# Fitting a minibinder to a cysteine hydrolase

A lone tryptophan sits on a loop of our target, just ahead of a leucine-rich helix. The protein is an isochorismatase family cysteine hydrolase from Paraglaciecola sp., and its intended partner is a helical minibinder of 65 residues.

Target sequence: MNEENSALIVIDLQNDFTLKTGKAHACASQADTIIPKIDALIKTCELKNIDVIYFKTEWKNLLVKLLTKNSVKLGSYGAELDSRLTSDNKSIFVLNNKNIFSDKHFMEYLQQHKITNLYLSGLAVEYCINTSFREAQKLKMKTNIVSDLVISYKCTDLEPLLGEFFPTDSLILSTNLVK

Starting binder: SQSEMAKIVKDLQADYAKTKDPEESLKHMKARYPDLTDEDLQILRVAVENPDVSQHELIEKLMSL

Predicted structure:
């Protein structure tokens, strides 16, 4: 009877985005602080049978591959999930078109698992988190941003950035997500 | 191939140095390389408009498309 199921969505925590040495690094200092907190929440979610779903970016367009110097290339260390995410047996989908709902397999997974509530975490606030939240609103999918578990691409201060992008009632602290 | 795309980027940069107009240069690239998609042209526009930015900033602008 967990009839209305929730999922934690972990977006783009790949080495090329999270590490200072990554080809497409976002804010490594935020990542260093926040990834261990995401890992802790993931473990709690697994104990409580809350789905944890990972997205990895794979660039498809040849010009994007060229201009990003093959960042997050399939099979590379840069494409691997950050090793500070310690959970086994990950459910992984490929992030297409900058929002998570563009993947038909993900949409089928949501239907099959009766997932009606999404909690977004990972990177980046300005890009795929923002576009995925906006698409969720269009689809009328109940979605919250886990406000203490998101990372800026530009190293912008998170509190004002989140206020700029998201309604206050869409933000939830990780401690309030799981009792 | 990426080598073919690298040539297209270089041609665009050379054309833009003459036209000083991204729209005119993108028209020239589409005429010269008719298989370029609208997506390709959007990406090429980012590249020609941002010739001196860091790779970090370039990736940011590509993610904004």
């Amino acid at each position: 009877m967990n009839e209305e199921n929730s999922a934690l969505i972990v977006i783009d925590l790949q080495n090329d985005f999270t590490l200072k040495t990554g080809k497409a690094h976002a804010c490594a200092s935020q990542a260093d602080t926040i990834i261990p907190k995401i890992d802790a929440l993931i473990k709690t979610c697994e104990l409580k049978n809350i789905d944890v779903i990972y997205f990895k970016t794979e660039w498809k367009n040849l010009l994007v591959k060229l201009l990003t110097k093959n960042s997050v290339k399939l099979g590379s260390y840069g494409a691997e999930l950050d090793s500070r995410l310690t959970s086994d047996n990950k459910s992984i989908f490929v992030l297409n078109n900058k929002n998570i709902f563009s993947d038909k397999h993900f949409m089928e997974y949501l239907q099959q698992h009766k997932i009606t509530n999404l909690y977004l975490s990972g990177l980046a606030v300005e890009y795929c988190i923002n576009t995925s939240f906006r698409e969720a609103q269009k689809l009328k999918m109940k979605t919250n941003i886990v406000s203490d578990l998101v990372i800026s691409y530009k190293c912008t201060d998170l509190e004002p950035l989140l206020g700029e992008f998201f309604p206050t009632d869409s933000l939830i602290l990780s401690t309030n997500l799981v009792k | 191939s990426q080598s073919e795309m690298a040539k297209i980027v270089k041609d665009l940069q050379a054309d833009y140095a003459k036209t000083k107009d991204p729209e005119e240069s993108l028209k020239h690239m589409k005429a010269r390389y008719p298989d370029l998609t609208d997506e390709d042209l959007q990406i090429l526009r980012v590249a020609v408009e941002n010739p001196d930015v860091s790779q970090h900033e370039l990736i940011e602008k590509l993610m904004s498309l």

Every structure and binding change described here is a computational prediction, and none has been observed in an experiment.

At the outset, the binder's first and third helices lie against the target's Leu62, Leu63, Leu66 and Leu67, while its fourth reaches the loops bearing Ala24, Tyr127 and Tyr153. Each candidate adds substitutions to the working design, the best binder so far.

## Candidate 1

E39Y, Q55R and H56F leave the binder's predicted hold on the target about as it was. In helix 4, Phe56 trades histidine's hydrogen bond to the target's His25 backbone for a largely nonpolar pocket that includes Phe17, Leu123, Tyr127 and Tyr153. Arg55 hydrogen-bonds to the target's Lys23 backbone, while Tyr39 only grazes the surface.

The pose shifts, and the binder's Gln2 and Asp40 lose hydrogen bonds, perhaps cancelling the gains. The starting binder remains the working design.

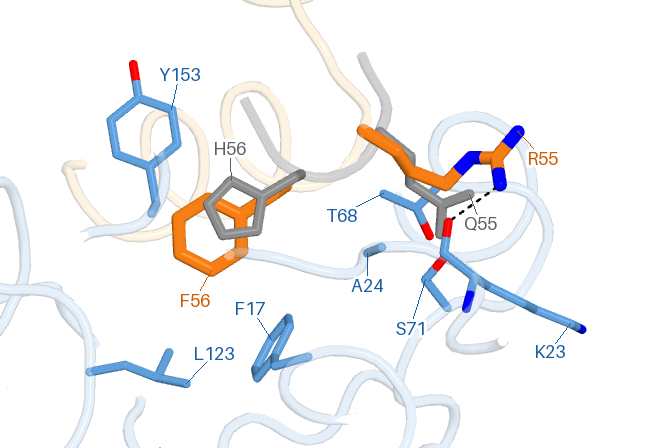
H56F and Q55R near the target's Phe17, Lys23 and Tyr153, with the old binder overlaid on the new pose; old side chains are gray, new ones orange and target residues blue. The close-ups each come from a single predicted structure, whose polar contacts are dashed; only those that persist from model to model count as bonds in the text.

## Candidate 2

The predicted effect of A47D, L58M, I59S and M63E is strongly unfavorable for binding. The model finds no convincing placement, so only the old contacts offer clues. The binder's Ala47 and Leu58 meet the target's Leu67, Ile59 meets Ala24 and Thr68, and Met63 lies against Tyr127 and Tyr153. Putting charged or polar groups on these nonpolar contacts is plausibly costly.

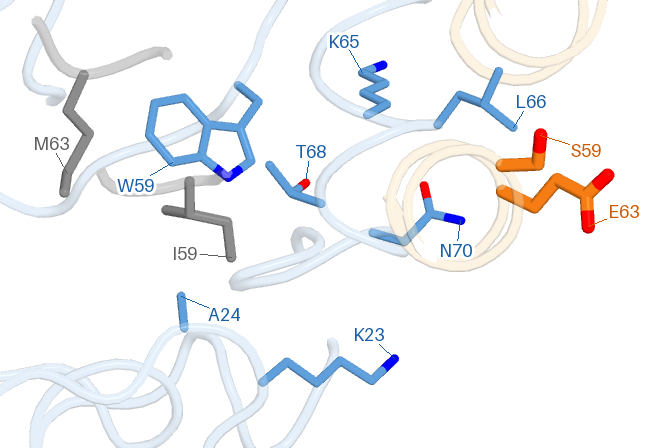
M63E and I59S overlaid on the earlier pose, near the target's Ala24, Trp59 and Thr68.

## Candidate 3

With E39S, L44K, I59V and L62F, the model predicts a large regression from the working design. No reliable pose emerges. Lys44 puts a charge where leucine touched the target's Leu63, Val59 shortens a contact side chain, and Phe62 adds bulk beside the target's Leu67. Any of these could be responsible.

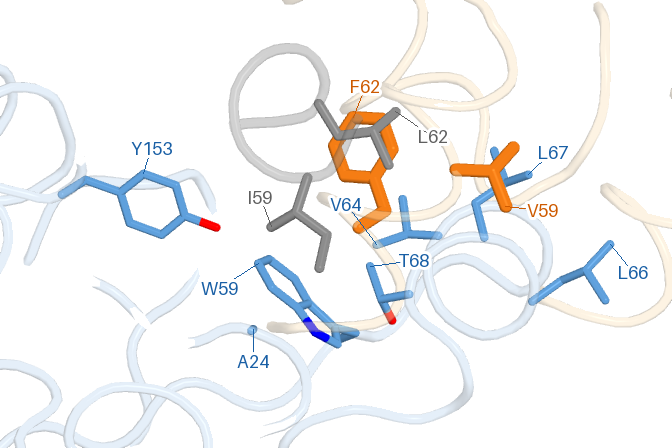
I59V and L62F overlaid on the earlier pose, near the target's Ala24, Leu67 and Thr68.

## Candidate 4

Carrying S1D, D40Y and E60K, the binder is predicted to underperform the working design badly. Its position becomes uncertain. The original Glu60 hydrogen-bonds to the target's Tyr127 and forms a salt bridge with Lys154, so lysine here would bring like charges together. Replacing Asp40 also removes the side chain that hydrogen-bonds to the target's Asn61.

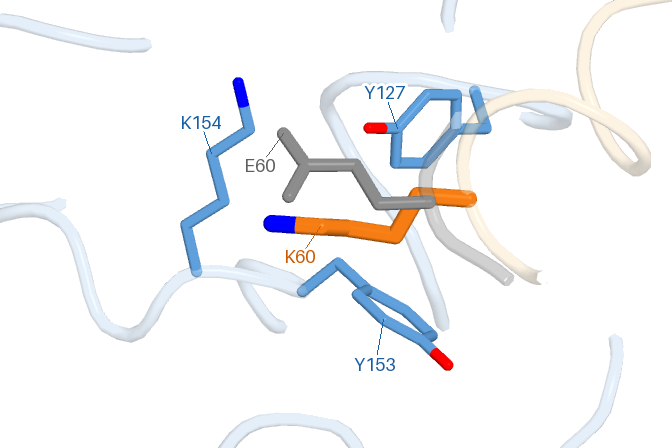
E60K beside the target's Tyr127, Tyr153 and Lys154.

## Candidate 5

Incorporating A6R, E39Q, L62A and L65R is expected to reduce affinity sharply. Arg6 keeps alanine's contact with the target's Leu66, and Gln39 gains a hydrogen bond to Asn61. But Ala62 no longer reaches the target's Leu67, and the binder's last residue loses its backbone hydrogen bond to Lys98. The pose shifts, and these losses probably outweigh the new polar contacts.

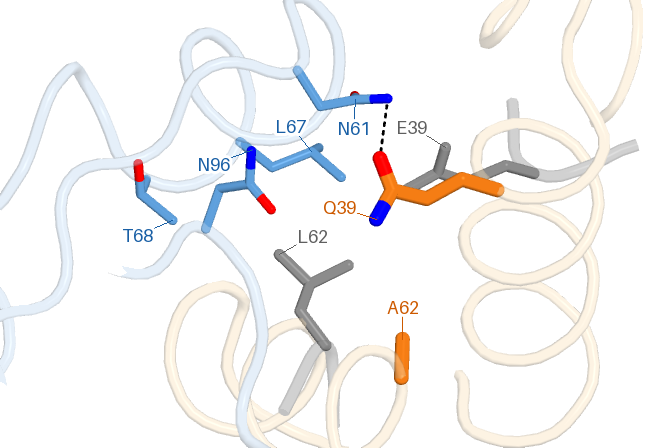
E39Q and L62A near the target's Asn61 and Leu67.

## Candidate 6

Set E39K, Q55E and M63V against the working design, and the predicted advantage goes to the working design. Glu55 gains a salt bridge with the target's Lys69, and Val63 retains methionine's contacts with Tyr127 and Tyr153 while adding Trp59. Lys39 mostly lets go of the target's Asn61. The contacts do not readily explain the decline, and a new salt bridge is evidently no guarantee of progress.

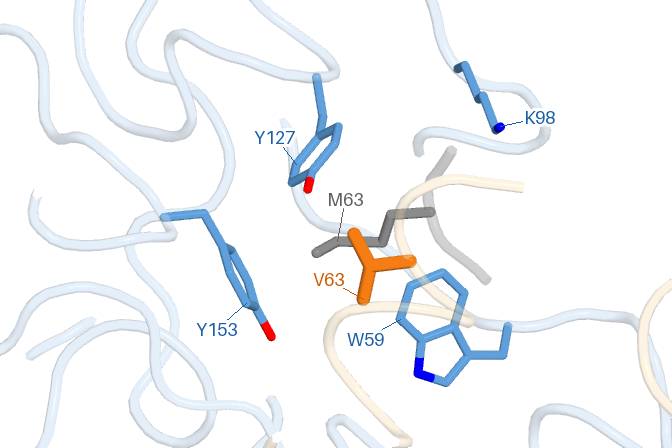
M63V among the target's Trp59, Tyr127 and Tyr153.

## Candidate 7

L58I, I59E and E60Q leave the modelled grip far looser. Ile58 scarcely reaches the target's Leu67. Glu59 occupies isoleucine's place against Ala24 and Thr68, where a carboxylate likely pays for shedding water without finding a partner. Gln60 stays by the target's tyrosines but loses both the Tyr127 hydrogen bond and the Lys154 salt bridge.

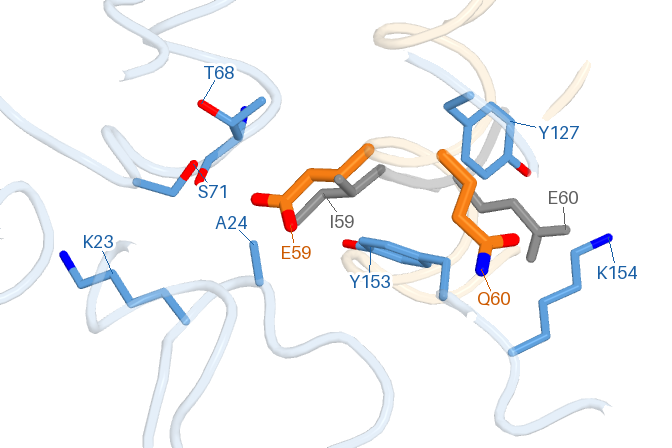
E60Q and I59E near the target's Ala24, Thr68, Tyr127 and Lys154.

## Candidate 8

L44I, E60I, L62N and M63E have a computed effect that is very unfavorable for binding. The model cannot settle on a complex. Ile60 cannot make glutamate's polar contacts, Asn62 replaces a leucine that met the target's Leu67, and Glu63 puts charge where methionine lay against aromatic rings. M63E has now appeared in two steep declines, though never alone.

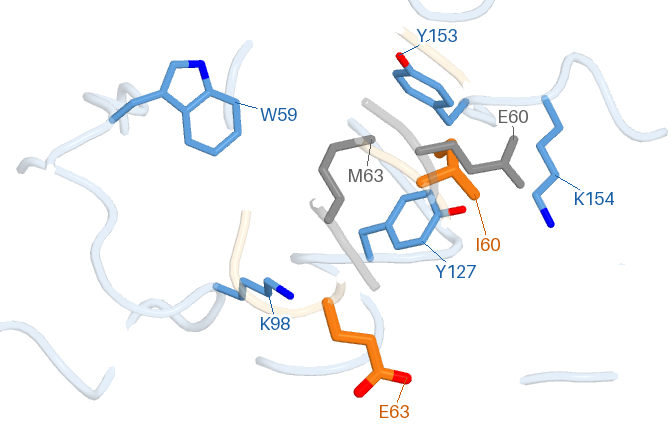
E60I and M63E overlaid on the earlier pose, near the target's Tyr127, Tyr153 and Lys154.

## Candidate 9

For Q2Y, I43V, Q55W and L58D, the prediction is a major step back from the working design. There is no trustworthy pose to inspect. Val43 trims an isoleucine that spans the target's Asn61, Leu63 and Val64, and Asp58 brings a charge to Leu67. Both may weaken the hold on the leucine-rich helix, though the new aromatic side chains could also contribute.

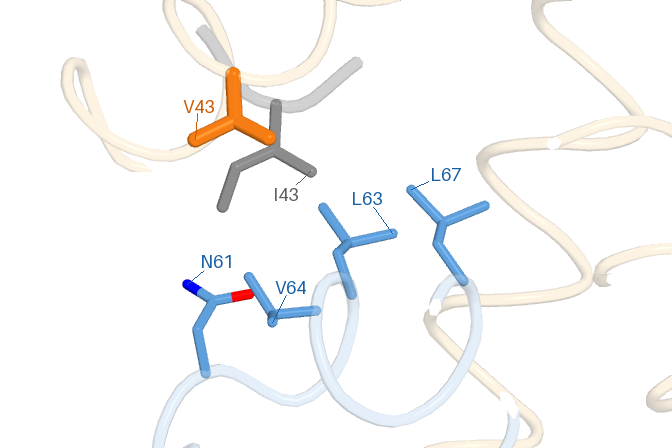
I43V overlaid on the earlier pose, near the target's Asn61, Leu63 and Val64.

## Candidate 10

With Q2M, H56F and L62I, the binder underperforms the working design in the model. Phe56 again enters the target's Phe17 pocket, and Met2 lies along Leu62, Lys65 and Leu66. Ile62 moves from the target's Leu67 to Trp59 and Val64.

Meanwhile the binder's Ile43 and Ile59 lose their contacts with the target's Leu63 and Ala24, respectively, and Glu60 loses its hydrogen bond to Tyr127. Filling the pocket apparently cannot offset these changes.

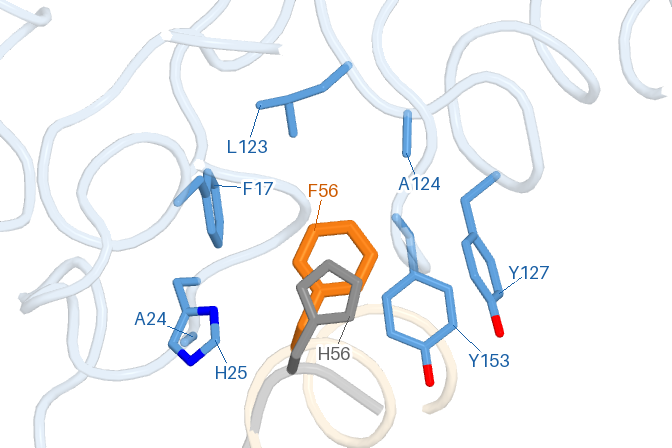
H56F near the target's Phe17, Leu123 and Tyr153, with the old binder overlaid on the new pose.

## Candidate 11

Incorporating Q55R, H56F and M63K is predicted to boost affinity. Arg55 and Phe56 repeat their contacts from candidate 1. Lys63 leaves the tyrosines that methionine touched and forms a salt bridge with the target's Asp12, a hydrogen bond to Thr57 and a backbone hydrogen bond with Lys98. The binder's Glu57 also picks up a hydrogen bond to the target's Tyr153.

Candidate 1 differs only in having E39Y instead of M63K, which suggests that lysine's polar network matters, at least alongside Arg55 and Phe56. All three substitutions enter the working design.

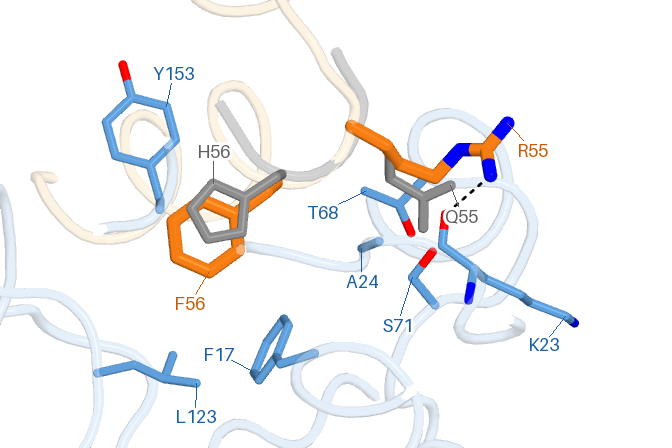
H56F and Q55R near the target's Phe17, Lys23 and Tyr153, with the old binder overlaid on the new pose.

## Candidate 12

Comparing E39Q, D40W, R55D and K63Y with the new working design, the predicted advantage lies heavily with the working design. The variant has no dependable pose. Tyr63 cannot form lysine's salt bridge with the target's Asp12, and Asp55 cannot donate arginine's hydrogen bond to the Lys23 backbone. Trp40 may also crowd the target's Leu63.

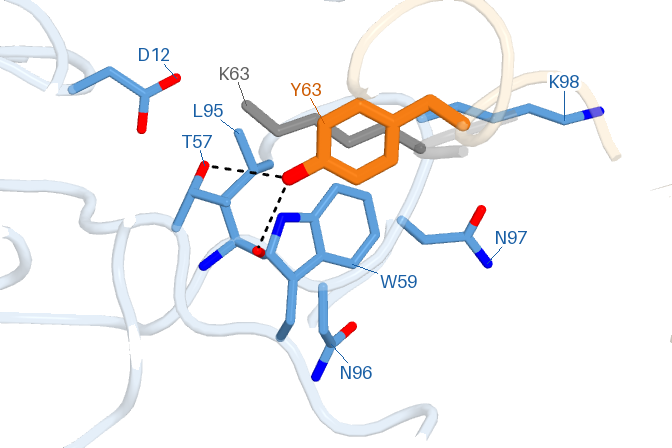
K63Y near the target's Asp12, Thr57 and Lys98.

## Candidate 13

I43P, R55A and I59W leave the predicted hold much looser, with no clear binding position. Proline probably distorts the binder's third helix where it meets the target's Leu63 and Val64. Ala55 removes arginine's reach, and Trp59 in the binder may be too large for isoleucine's space between the target's Phe17 and Thr68.

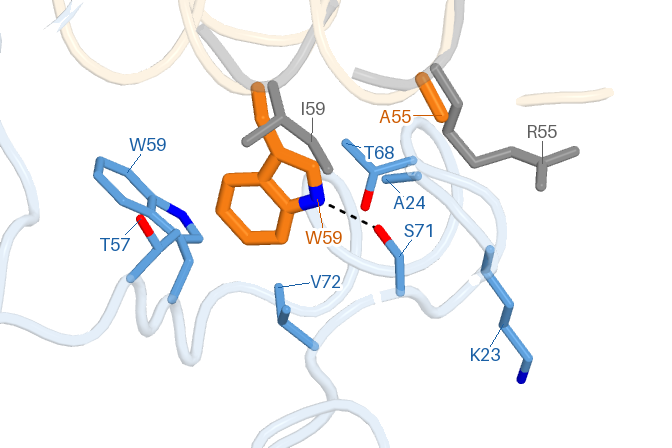
I59W and R55A near the target's Lys23, Trp59 and Thr68.

## Candidate 14

The modelled effect of Q2M, E39Y and E60M is favorable for binding. In the working design, Glu60 no longer pairs with the target's Lys154 and instead sits near Asp12, a like charge. Met60 removes that likely repulsion and rests against Phe17 and Tyr127. Earlier replacements here accompanied declines, but they came while glutamate still had its salt bridge.

Met2 adds contact with the target's Lys65 and Leu66, while Tyr39 only brushes Trp59 and Asn61. The three are carried forward together, with the credit undivided.

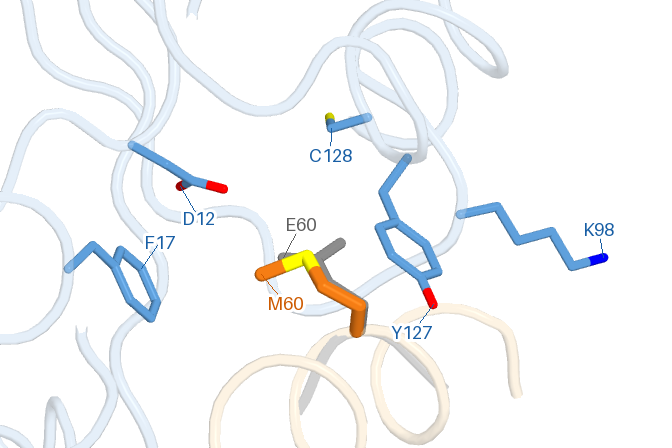
E60M near the target's Asp12, Phe17 and Tyr127.

## Candidate 15

S1G, A6R, D40E and A47W give a predicted improvement on the working design. Their partners on the target are unchanged: Arg6 meets Leu66, Glu40 meets Leu63, Trp47 meets Leu67, and Gly1 hardly reaches Leu62. Larger side chains may cover these leucines more fully, but the binder's Val9 and Leu58 each lose a contact, so the gain has no clear explanation. All four substitutions are kept.

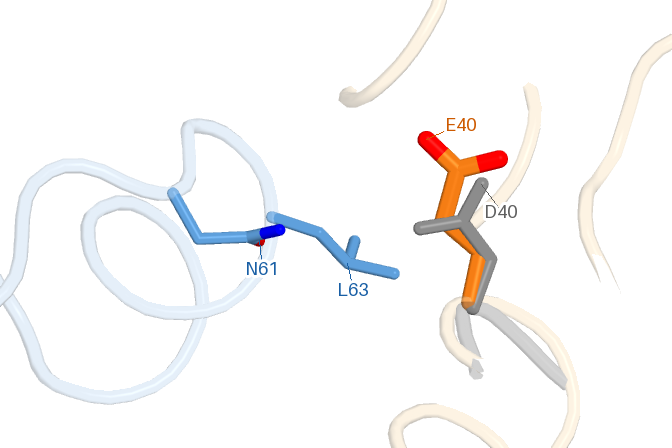
D40E beside the target's Asn61 and Leu63.

## What this target wants from a binder

The best design combines candidates 11, 14 and 15, and is predicted to bind far better than the start, with a confidently modelled interface.

Final binder: GMSEMRKIVKDLQADYAKTKDPEESLKHMKARYPDLTDYELQILRVWVENPDVSRFELIMKLKSL

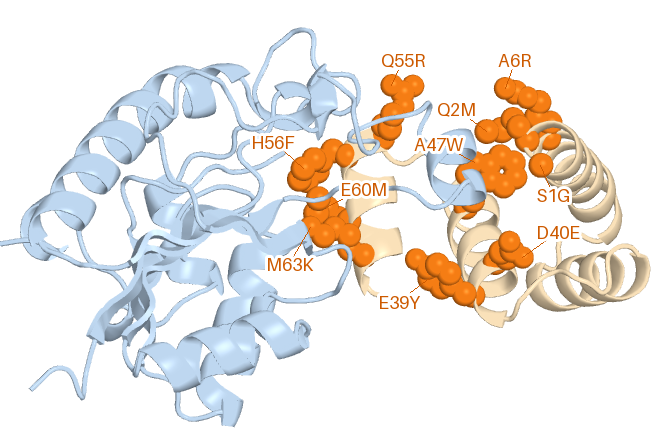
The final complex, with the target in pale blue, the binder in pale orange and side chains that differ from the start as orange spheres.

The predictions favor broad cover of the target's leucine-rich helix. The binder's Met2, Met5, Val9, Ile43, Leu44 and Trp47 supply nonpolar surface, joined by the long side chains of Arg6 and Glu40.

On helix 4, they favor an aromatic ring at 56 for the target's Phe17 pocket, with isoleucine at 59, methionine at 60 and leucine at 62 against the neighboring nonpolar surface. Polar groups fit where they have partners on the target: Arg55 with the Lys23 backbone, Glu57 with Tyr153, and Lys63 with Asp12 and Thr57.

The predictions argue against proline in helix 3, acidic residues at 47, 58, 59 or 63, and a negative charge at 60 once it sits near the target's Asp12. Every candidate that alters binder position 43, 44, 58, 59 or 62 fares worse, so those are best left alone. Because substitutions always come in groups, these preferences are inferences about combinations rather than proven effects of single residues.